# Design review: a nanobody against an antibiotic biosynthesis monooxygenase

The starting design was a nanobody (a VHH, the single-domain antibody fragment) aimed at an antibiotic biosynthesis monooxygenase. Structures and outcomes alike were worked out by computer from modelled interfaces; nothing here was measured.

Target sequence: MYSLQIEHQVRDFSMWRQAFDSDPLDRAGSGVRSFRIYRPVGDDYVMIELDFETQEAAVMFLARLEEEVWSSGGAAAPALVGTPETRIVEIVENTTVAW
Starting nanobody sequence: QVQLVESGGGLVQAGGSLRLSCAASGYSGRILLMGWFRQAPGKEREGVAAMTSRLGRLLYADSVKGRFTISRDKGKNTVYLQMDSLKPEDTATYYCAAVVRDSGGELTFQWGQGTQVTVSS

In silico complex, binder last:
Amino acid sequence: MYSLQIEHQVRDFSMWRQAFDSDPLDRAGSGVRSFRIYRPVGDDYVMIELDFETQEAAVMFLARLEEEVWSSGGAAAPALVGTPETRIVEIVENTTVAW
Amino acid sequence: QVQLVESGGGLVQAGGSLRLSCAASGYSGRILLMGWFRQAPGKEREGVAAMTSRLGRLLYADSVKGRFTISRDKGKNTVYLQMDSLKPEDTATYYCAAVVRDSGGELTFQWGQGTQVTVSS
Repeated sequence: MYSLQIEHQVRDFSMWRQAFDSDPLDRAGSGVRSFRIYRPVGDDYVMIELDFETQEAAVMFLARLEEEVWSSGGAAAPALVGTPETRIVEIVENTTVAW
Repeated sequence: QVQLVESGGGLVQAGGSLRLSCAASGYSGRILLMGWFRQAPGKEREGVAAMTSRLGRLLYADSVKGRFTISRDKGKNTVYLQMDSLKPEDTATYYCAAVVRDSGGELTFQWGQGTQVTVSS
């Protein structure tokens, strides 16, 4: 399993969340198997992890994000501030610890 | 249909340099991204470096950051991988890769034939 990690500033988290929830690239059909959304406590910054079975699926989704979402100026990504930072990583372990 | 042709592989001593190139041709759509993957014997193919076509976003594996540099020519249909400070663990078959949107709007992931890089200790 591999994760596409994305982070950037947003103008408004609620505005960002509405755009994310609209799912413009069809996450399930594009190979996203799970995702997590993080923000620093008390900050309008987002960090997202999108999980894929293969590196190829992650790379293809990133290419779509840039071409169809991030390059639109503001039409498809109205909450985006600045340039997203991205990274693809291997998920070595994803475990919930019982206590 | 895209064709990806790699060149520049070979044998080099540790600490040395190589430059790979990949030319894309025979496509009627749009290339969204070009880059490089590698596969060592007994290992899964792994991403090395990539560049998006529209904004030129760079993506590097952590193991090659600071040592490898991806670039492209002005026509944007040829990408290069400058590999400096090579280590024996960089030994692998290196594949050019592209994400292509065809004229019907479908996305495909395309592969080159691969070029061997061998780094001797």

Residues are numbered sequentially along each chain as shown, not by an antibody scheme. The nanobody sat mainly against a target helical stretch from Gln55 to Ser71, with further contact at the loop and strand around Thr83 to Ile88. That surface was mixed: Val59, Met60, Leu62 and Ala63 offered greasy patches, while Glu66, Glu67 and Glu68 made a strongly acidic stretch. In the starting model, the binder's Leu32 and Leu33 in CDR1 lay over the target's Ala63, with Leu33 also reaching Val59. Binder Arg30 and Arg54 formed salt bridges with target Glu67. In CDR3, binder Val99, Leu107 and Phe109 gathered around target Met60. Each mutant below was compared with the incumbent, meaning the best design up to that point.

1. The first mutant combined Leu33 to Gly, Arg54 to Gly and Leu59 to Asn in the binder. Of the two, the incumbent was predicted to be the better binder of the target, by a large margin, and it was kept. Before the change, Leu33 in CDR1 rested against target Val59 and Ala63. In CDR2, Arg54 paired with Glu67 and hydrogen-bonded to Ser71, while Leu59 covered Leu62. The model could not place any of the three replacements reliably. Losing two greasy side chains and one positive charge probably hurt, but the shares of the three mutations could not be separated.

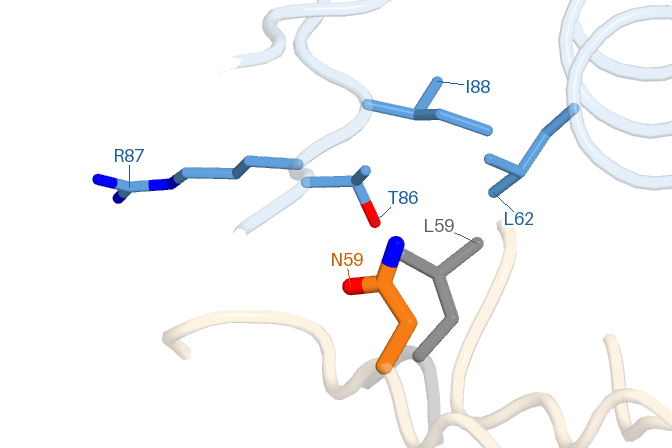
Leu59 to Asn in the binder, near target Leu62, Thr86, Arg87 and Ile88, with the old side chain in gray, the new one in orange and the target's residues in blue. Throughout, dashed lines are the polar contacts of just the one model drawn; a bond that most other predictions lack is treated as absent in the text.

2. The next mutant carried one mutation, Phe109 to Thr, in CDR3. There was reason to expect that it made binding to the target weaker, a plain loss in the prediction, so the incumbent stayed. Phe109 had lain against target Glu56, Val59 and Met60; Thr109 kept only a marginal contact with Met60. Elsewhere, binder Arg45 gained a salt bridge with Glu56 and Arg57 came to rest on Thr86, while Val99 lost its contact with Ala63. The likely reason for the loss is that threonine is too small to replace the aromatic ring's contact area, and the gains nearby did not make up for it.

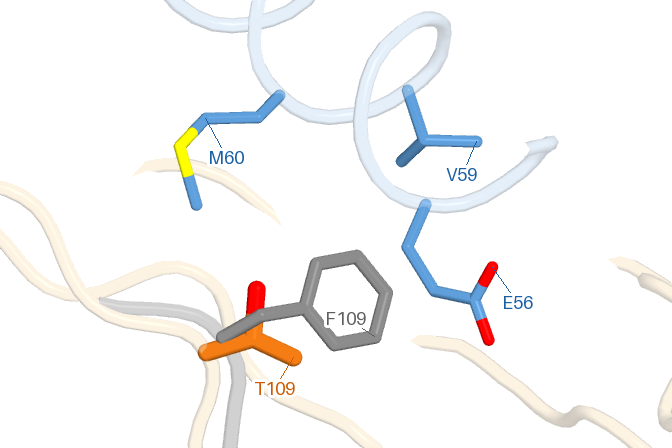
Phe109 to Thr in the binder, facing target Glu56, Val59 and Met60.

3. Here the mutation was Leu32 to Gln, in CDR1. With Gln32, the binder was predicted to hold the target less firmly, a plain loss, and the incumbent was retained. Leu32 had rested against target Ala63 and the side of Glu67. Gln32 had no dependable modelled position, so its new contacts could not be read. Glutamine is similar in size to leucine but polar, and the loss may reflect a poorer match to the greasy part of this spot.

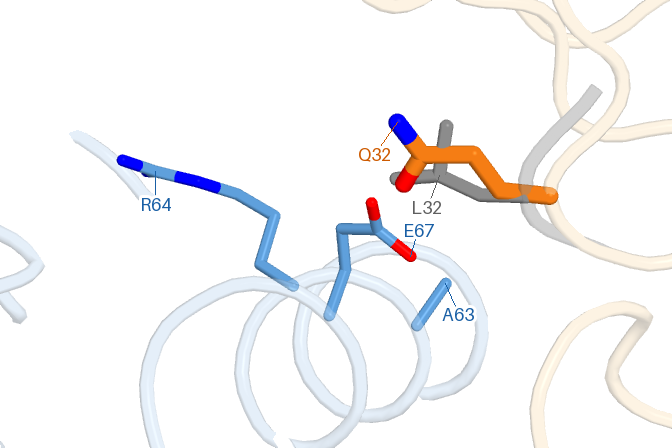
Leu32 to Gln in the binder, near target Ala63, Arg64 and Glu67.

4. This mutant brought together Gly56 to Pro and Leu59 to Tyr in CDR2, and Val99 to Phe in CDR3. For the triple mutant, the predicted binding affinity declined sharply, and the incumbent stood. Gly56 had made only a glancing contact with target Glu66, Leu59 had covered Leu62, and Val99 had sat against Met60 and Ala63. None of the new side chains could be located with confidence. All three were bulkier than the ones they replaced, so crowding is a possible cause, but nothing here showed which mutation mattered most.

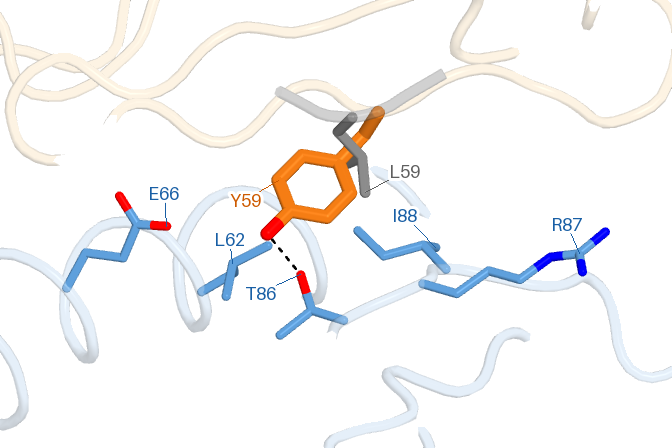
Leu59 to Tyr in the binder, with target Leu62, Glu66, Thr86, Arg87 and Ile88.

5. The single mutation Arg57 to Thr, in CDR2, followed. Of the two, the incumbent and the Thr57 mutant, neither was predicted to be the better binder of the target, and the incumbent was kept. Arg57 had lain along target Leu62 and Trp70, and its side chain had hydrogen-bonded to the backbone of Pro84. Thr57 gave up those contacts and rested on Thr86 instead. Two binder neighbors also turned to Thr86: Leu58 through a backbone hydrogen bond and Leu59 through side-chain contact. These new contacts may have offset the loss of the long, charged side chain.

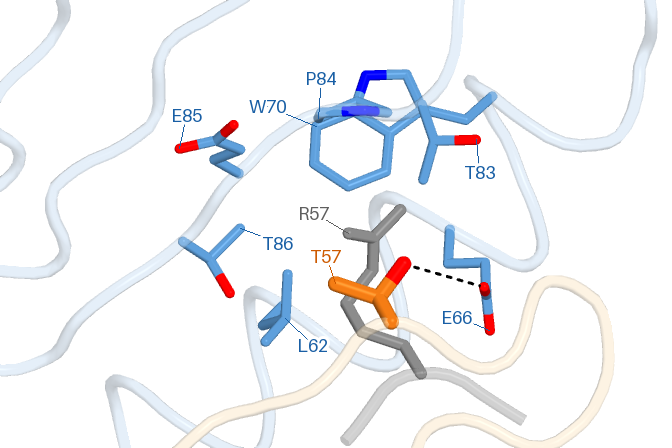
Arg57 to Thr in the binder, with target Leu62, Glu66, Trp70, Thr83, Pro84, Glu85 and Thr86.

6. Position 33 was then changed on its own, Leu33 to Thr, in CDR1. There was reason to expect that this made binding to the target weaker, a plain predicted loss, and the incumbent remained in place. Leu33 had been in firm contact with target Val59 and Ala63, and Thr33 only grazed the same two residues. Threonine is smaller and more polar than leucine, which probably left this greasy pair less well covered.

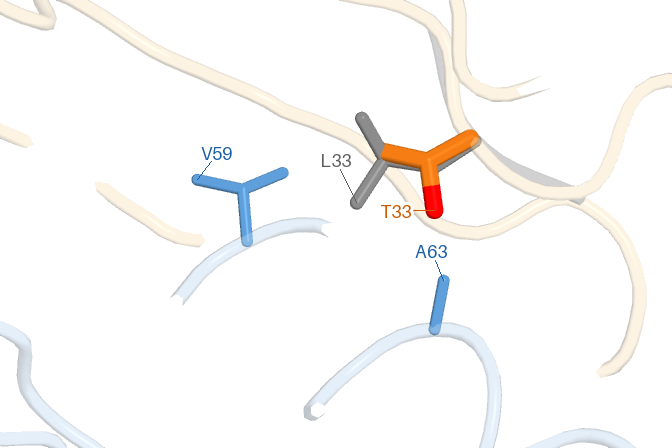
Leu33 to Thr in the binder, against target Val59 and Ala63.

7. Three neighboring CDR1 mutations came together in this mutant: Arg30 to Lys, Leu32 to Gly and Leu33 to Asp. With them, the binder was predicted to hold the target far less firmly, and the incumbent was not replaced. Arg30 had paired with target Glu67, Leu32 had touched Ala63 and Glu67, and Leu33 had covered Val59 and Ala63. The model gave no trustworthy placement for the new side chains. Two greasy contacts were removed and a negative charge was put where leucine had met greasy residues, a likely source of trouble, though the three effects remained entangled.

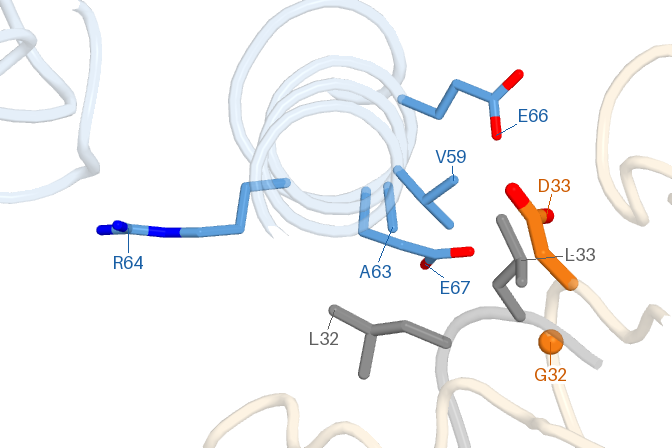
Leu32 to Gly and Leu33 to Asp in the binder, with target Val59, Ala63, Arg64, Glu66 and Glu67.

8. This mutant placed aromatic side chains at three positions: Leu33 to Phe in CDR1, Leu59 to Phe in CDR2 and Phe109 to Trp in CDR3. For the triple mutant, the predicted binding affinity declined by a large amount, and the incumbent was kept. The original side chains had contacted Val59 and Ala63 (from Leu33), Leu62 (from Leu59), and Glu56, Val59 and Met60 (from Phe109), all on the target. The new ones had no reliable positions. Added bulk may have disturbed the fit, but this mutant alone could not say at which position.

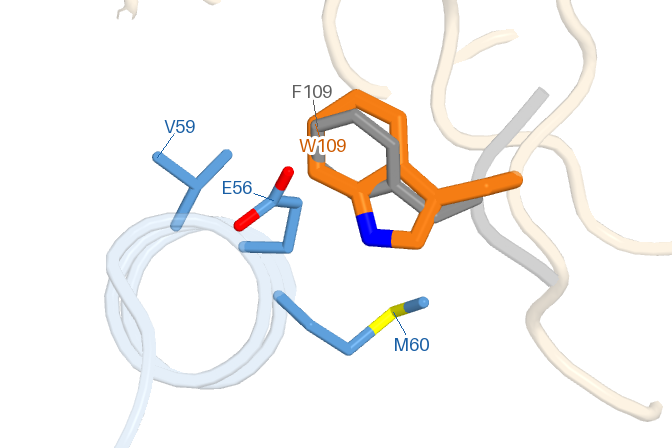
Phe109 to Trp in the binder, as part of the triple mutant, near target Glu56, Val59 and Met60.

9. Phe109 to Trp was next made alone. Of the two, the Trp109 mutant was predicted to be the better binder of the target, by a plain margin, and it became the new incumbent. Trp109 kept Phe109's contacts with target Glu56, Val59 and Met60, and its side chain added a hydrogen bond to the backbone of Glu56. Binder Arg45 also formed a salt bridge with Glu56, though Val99 lost touch with Ala63. Tryptophan offers a larger aromatic surface as well as a polar group, which probably suited this spot. The result also made Trp109 an unlikely culprit for the failure of the previous mutant.

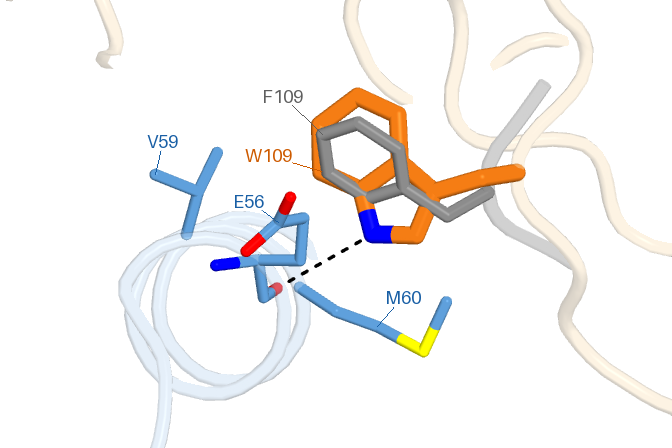
Phe109 to Trp in the binder, as a single mutation, near target Glu56, Val59 and Met60.

10. On the Trp109 background, this mutant combined Leu55 to Gly in CDR2 with Val99 to Ile and Thr108 to Asn in CDR3. There was reason to expect that the set made binding to the target weaker, a plain predicted loss, so the incumbent carried on. Leu55 had rested on target Glu66 and Ser71, and Gly55 made no lasting contact. Ile99 kept Met60 and added Val59, while residue 108 stayed at the edge of Met60 before and after. Elsewhere, binder Leu32 and Leu33 both lost Ala63, and Thr52 lost its hydrogen bond to Glu66. The missing side chain at position 55 may have contributed, but the three mutations were not separated.

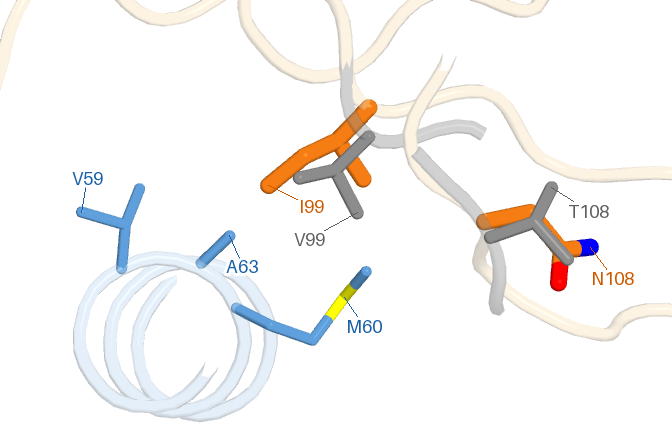
Val99 to Ile and Thr108 to Asn in the binder, with target Val59, Met60 and Ala63.

11. Leu55 to Tyr, in CDR2, was tried by itself. With Tyr55, the binder was predicted to hold the target just as firmly as before, and the incumbent was left unchanged. Leu55 had lain against target Glu66 and Ser71. Tyr55 touched the same two residues, and its backbone gained a hydrogen bond to Glu66. The larger aromatic side chain fitted but reached no additional target residue, which may be why little changed.

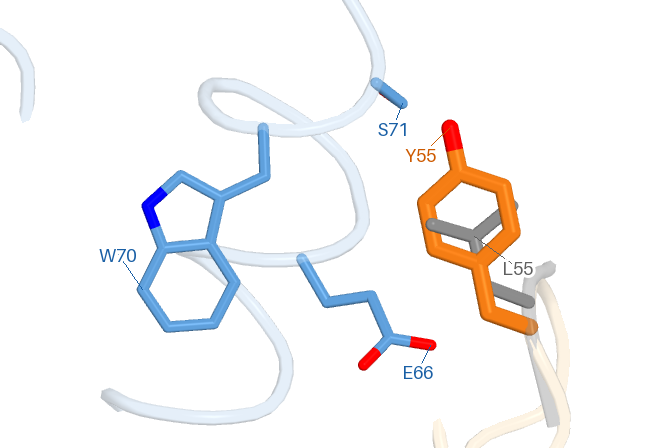
Leu55 to Tyr in the binder, near target Glu66, Trp70 and Ser71.

12. In CDR1, the mutation was Arg30 to Lys. For this mutant, the predicted binding affinity held steady, and the incumbent stayed. Arg30 had both touched target Glu67 and formed a salt bridge with it; Lys30 showed no lasting contact in the model. Binder Leu55 gained a backbone hydrogen bond to Glu66. Lysine keeps the positive charge, so some attraction to the acidic surface may have survived even without a defined pairing.

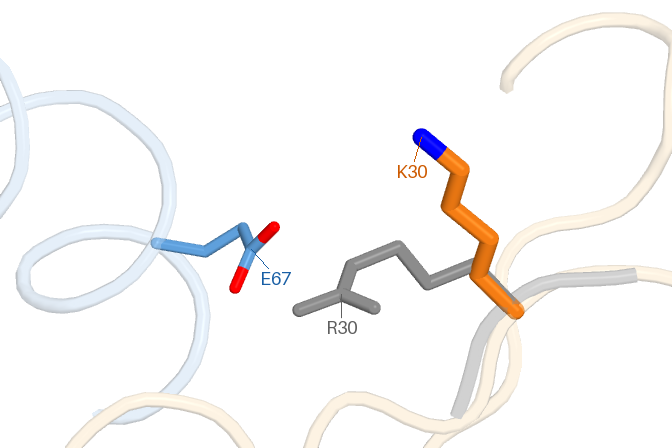
Arg30 to Lys in the binder, beside target Glu67.

13. Position 55 in CDR2 was revisited with Leu55 to Phe. Of the two, the incumbent and the Phe55 mutant, neither was predicted to be the better binder of the target, so the incumbent was kept. Phe55 rested on target Glu66 and Ser71, just as Leu55 had. Nearby, binder Arg54 lost its hydrogen bond to Ser71. Both side chains are greasy and met the same partners, which fits the lack of change.

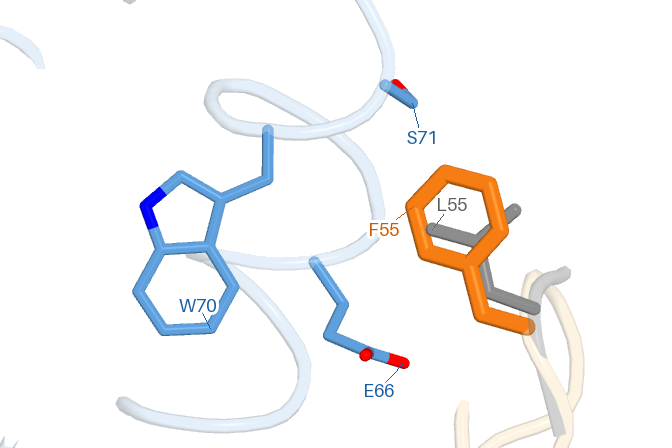
Leu55 to Phe in the binder, near target Glu66, Trp70 and Ser71.

14. This mutant joined Leu33 to Phe in CDR1 with Val99 to Ile and Thr108 to Phe in CDR3. There was reason to expect that the combination made binding to the target much weaker, and the incumbent held its place. Leu33 had covered target Val59 and Ala63, Val99 had sat on Met60, and Thr108 had only brushed Met60. The replacements were not placed with any certainty. Every one added bulk, so a crowded fit is a reasonable guess, without showing which mutation was to blame.

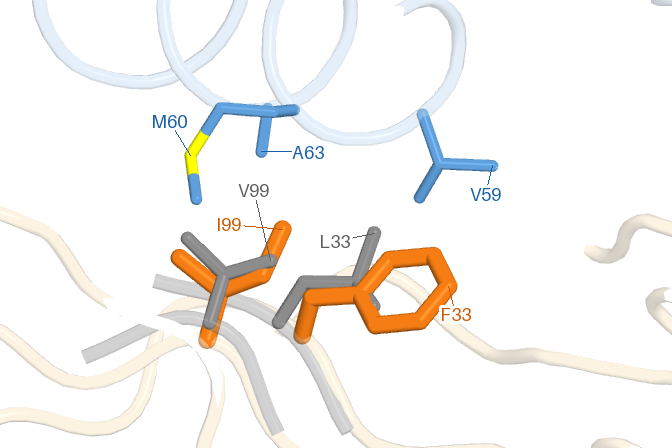
Leu33 to Phe and Val99 to Ile in the binder, with target Val59, Met60 and Ala63.

15. In CDR3, the mutation was Leu107 to Ser. With Ser107, the binder was predicted to hold the target more firmly, a plain gain, and this mutant became the incumbent, carrying Trp109 and Ser107. Leu107 had rested against target Met60 and Arg64, and the much smaller Ser107 still touched both. The only other listed change was a backbone hydrogen bond from binder Leu55 to Glu66. These contacts did not fully explain the gain; at most, they suggested that a large greasy side chain was not needed beside the charged Arg64.

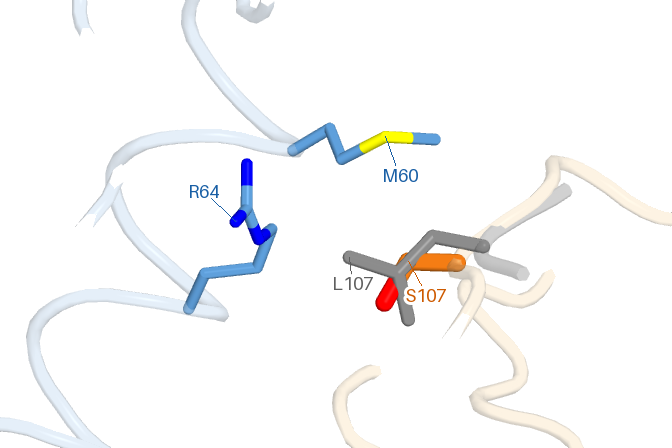
Leu107 to Ser in the binder, near target Met60 and Arg64.

16. Arg54 to Leu, in CDR2, was made on the new background. For the Leu54 mutant, the predicted binding affinity held steady, and the incumbent was retained. By this point Arg54 was resting on target Ser71, without the salt bridge to Glu67 seen in the starting model. Leu54 made only light contact with Glu66, Glu67 and Ser71. With no salt bridge left to lose, removing the charge probably cost little.

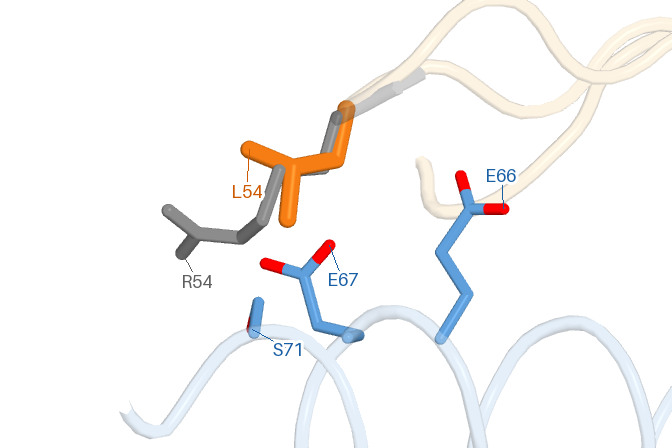
Arg54 to Leu in the binder, near target Glu66, Glu67 and Ser71.

17. This mutant combined Arg30 to Lys in CDR1 with Arg54 to Ala and Leu55 to Tyr in CDR2. Of the two, the triple mutant was predicted to be the better binder of the target, by a plain margin, and it replaced the incumbent. Lys30 kept the contact and salt bridge that Arg30 had made with target Glu67. Ala54 lay against Glu66 and Glu67, where Arg54 had touched Ser71. Leu55 had contacted only Glu66; Tyr55 kept that contact and the backbone hydrogen bond to Glu66, extended to Trp70, Ser71 and Thr83, and formed a side-chain hydrogen bond to the backbone of Trp70. Binder Arg57 moved from Leu62 to Thr86. Tyrosine's wider reach may have helped, but the gain belonged to the set: Lys30 and Tyr55 had each been neutral alone on an earlier background, and Ala54 was not tested alone.

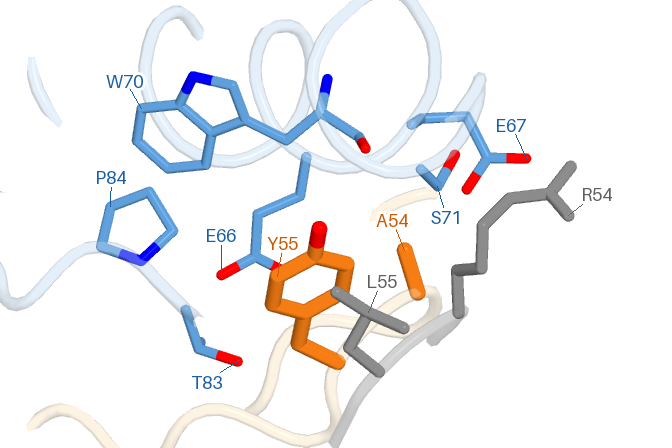
Arg54 to Ala and Leu55 to Tyr in the binder, with target Glu66, Glu67, Trp70, Ser71, Thr83 and Pro84.

18. Finally, Lys30 to Tyr was made in CDR1. There was reason to expect that it made binding to the target neither stronger nor weaker, and the incumbent was kept. Lys30 had touched target Glu67 and formed a salt bridge with it. Tyr30 kept the touch but not the salt bridge. Contact from the aromatic side chain may have made up for the lost charge pairing.

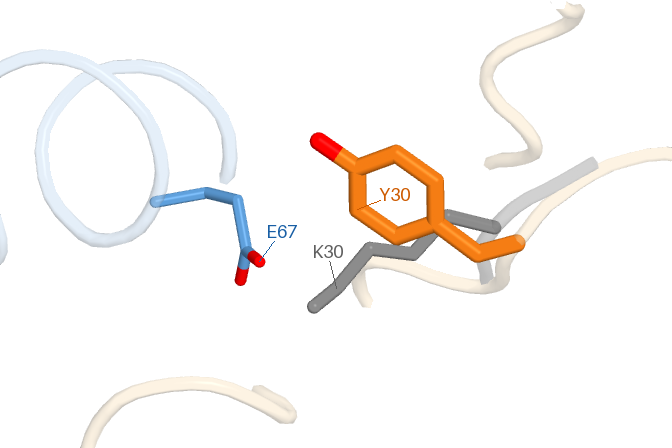
Lys30 to Tyr in the binder, beside target Glu67.

The overall best design was therefore the mutant carrying Lys30, Ala54, Tyr55, Ser107 and Trp109. It was predicted to bind far better than the starting design, although the model was only moderately confident in its interface.

Final nanobody sequence: QVQLVESGGGLVQAGGSLRLSCAASGYSGKILLMGWFRQAPGKEREGVAAMTSAYGRLLYADSVKGRFTISRDKGKNTVYLQMDSLKPEDTATYYCAAVVRDSGGESTWQWGQGTQVTVSS

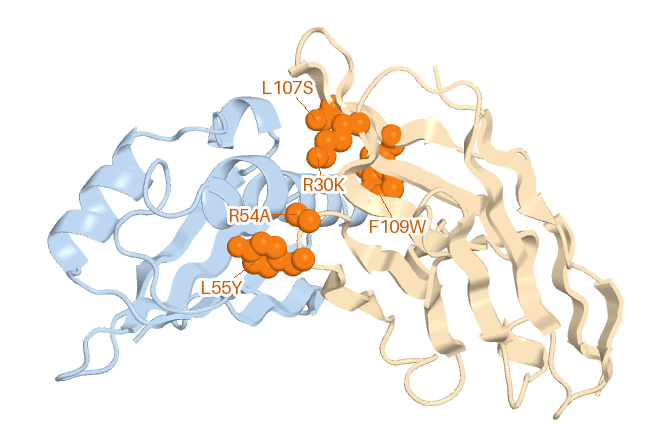
The whole final complex, with the target in pale blue, the binder in pale orange and the side chains that differ from the start as orange spheres.

What this target wants from a binder, as far as the predictions go, is a greasy and aromatic core with well-chosen polar contacts around it. The clearest position was binder 109, facing target Glu56, Val59 and Met60: the predictions favored a large aromatic side chain, with Trp ahead of Phe and Thr behind both. At binder 33, against Val59 and Ala63, they favored keeping Leu. Thr was worse alone, and Gly, Asp and Phe appeared only in combinations that lost heavily. Leu was also favored at binder 32, near Ala63 and Glu67, where Gln was worse alone.

Around the acidic stretch, the predictions left more freedom. At binder 30, beside Glu67, Arg, Lys and Tyr came out about level in the backgrounds tested. Binder 54 tolerated Leu and did not appear to need its Arg; Ala there was part of a successful set. At binder 55, Leu, Phe and Tyr were equivalent as single changes, and Tyr reached furthest in the final design, while Gly occurred only in a losing set. At binder 57, Thr matched Arg in the starting background. At binder 107, small, polar Ser was favored over Leu, for reasons the contacts left partly open.

The predictions advise against shrinking the aromatic side chain at 109 or putting polar side chains at 32 and 33. They also counsel caution with added bulk at 33, 59 and 99, although those changes were only ever tested in combination. Leu59 and Val99 are best left alone until single mutations show what each position will accept.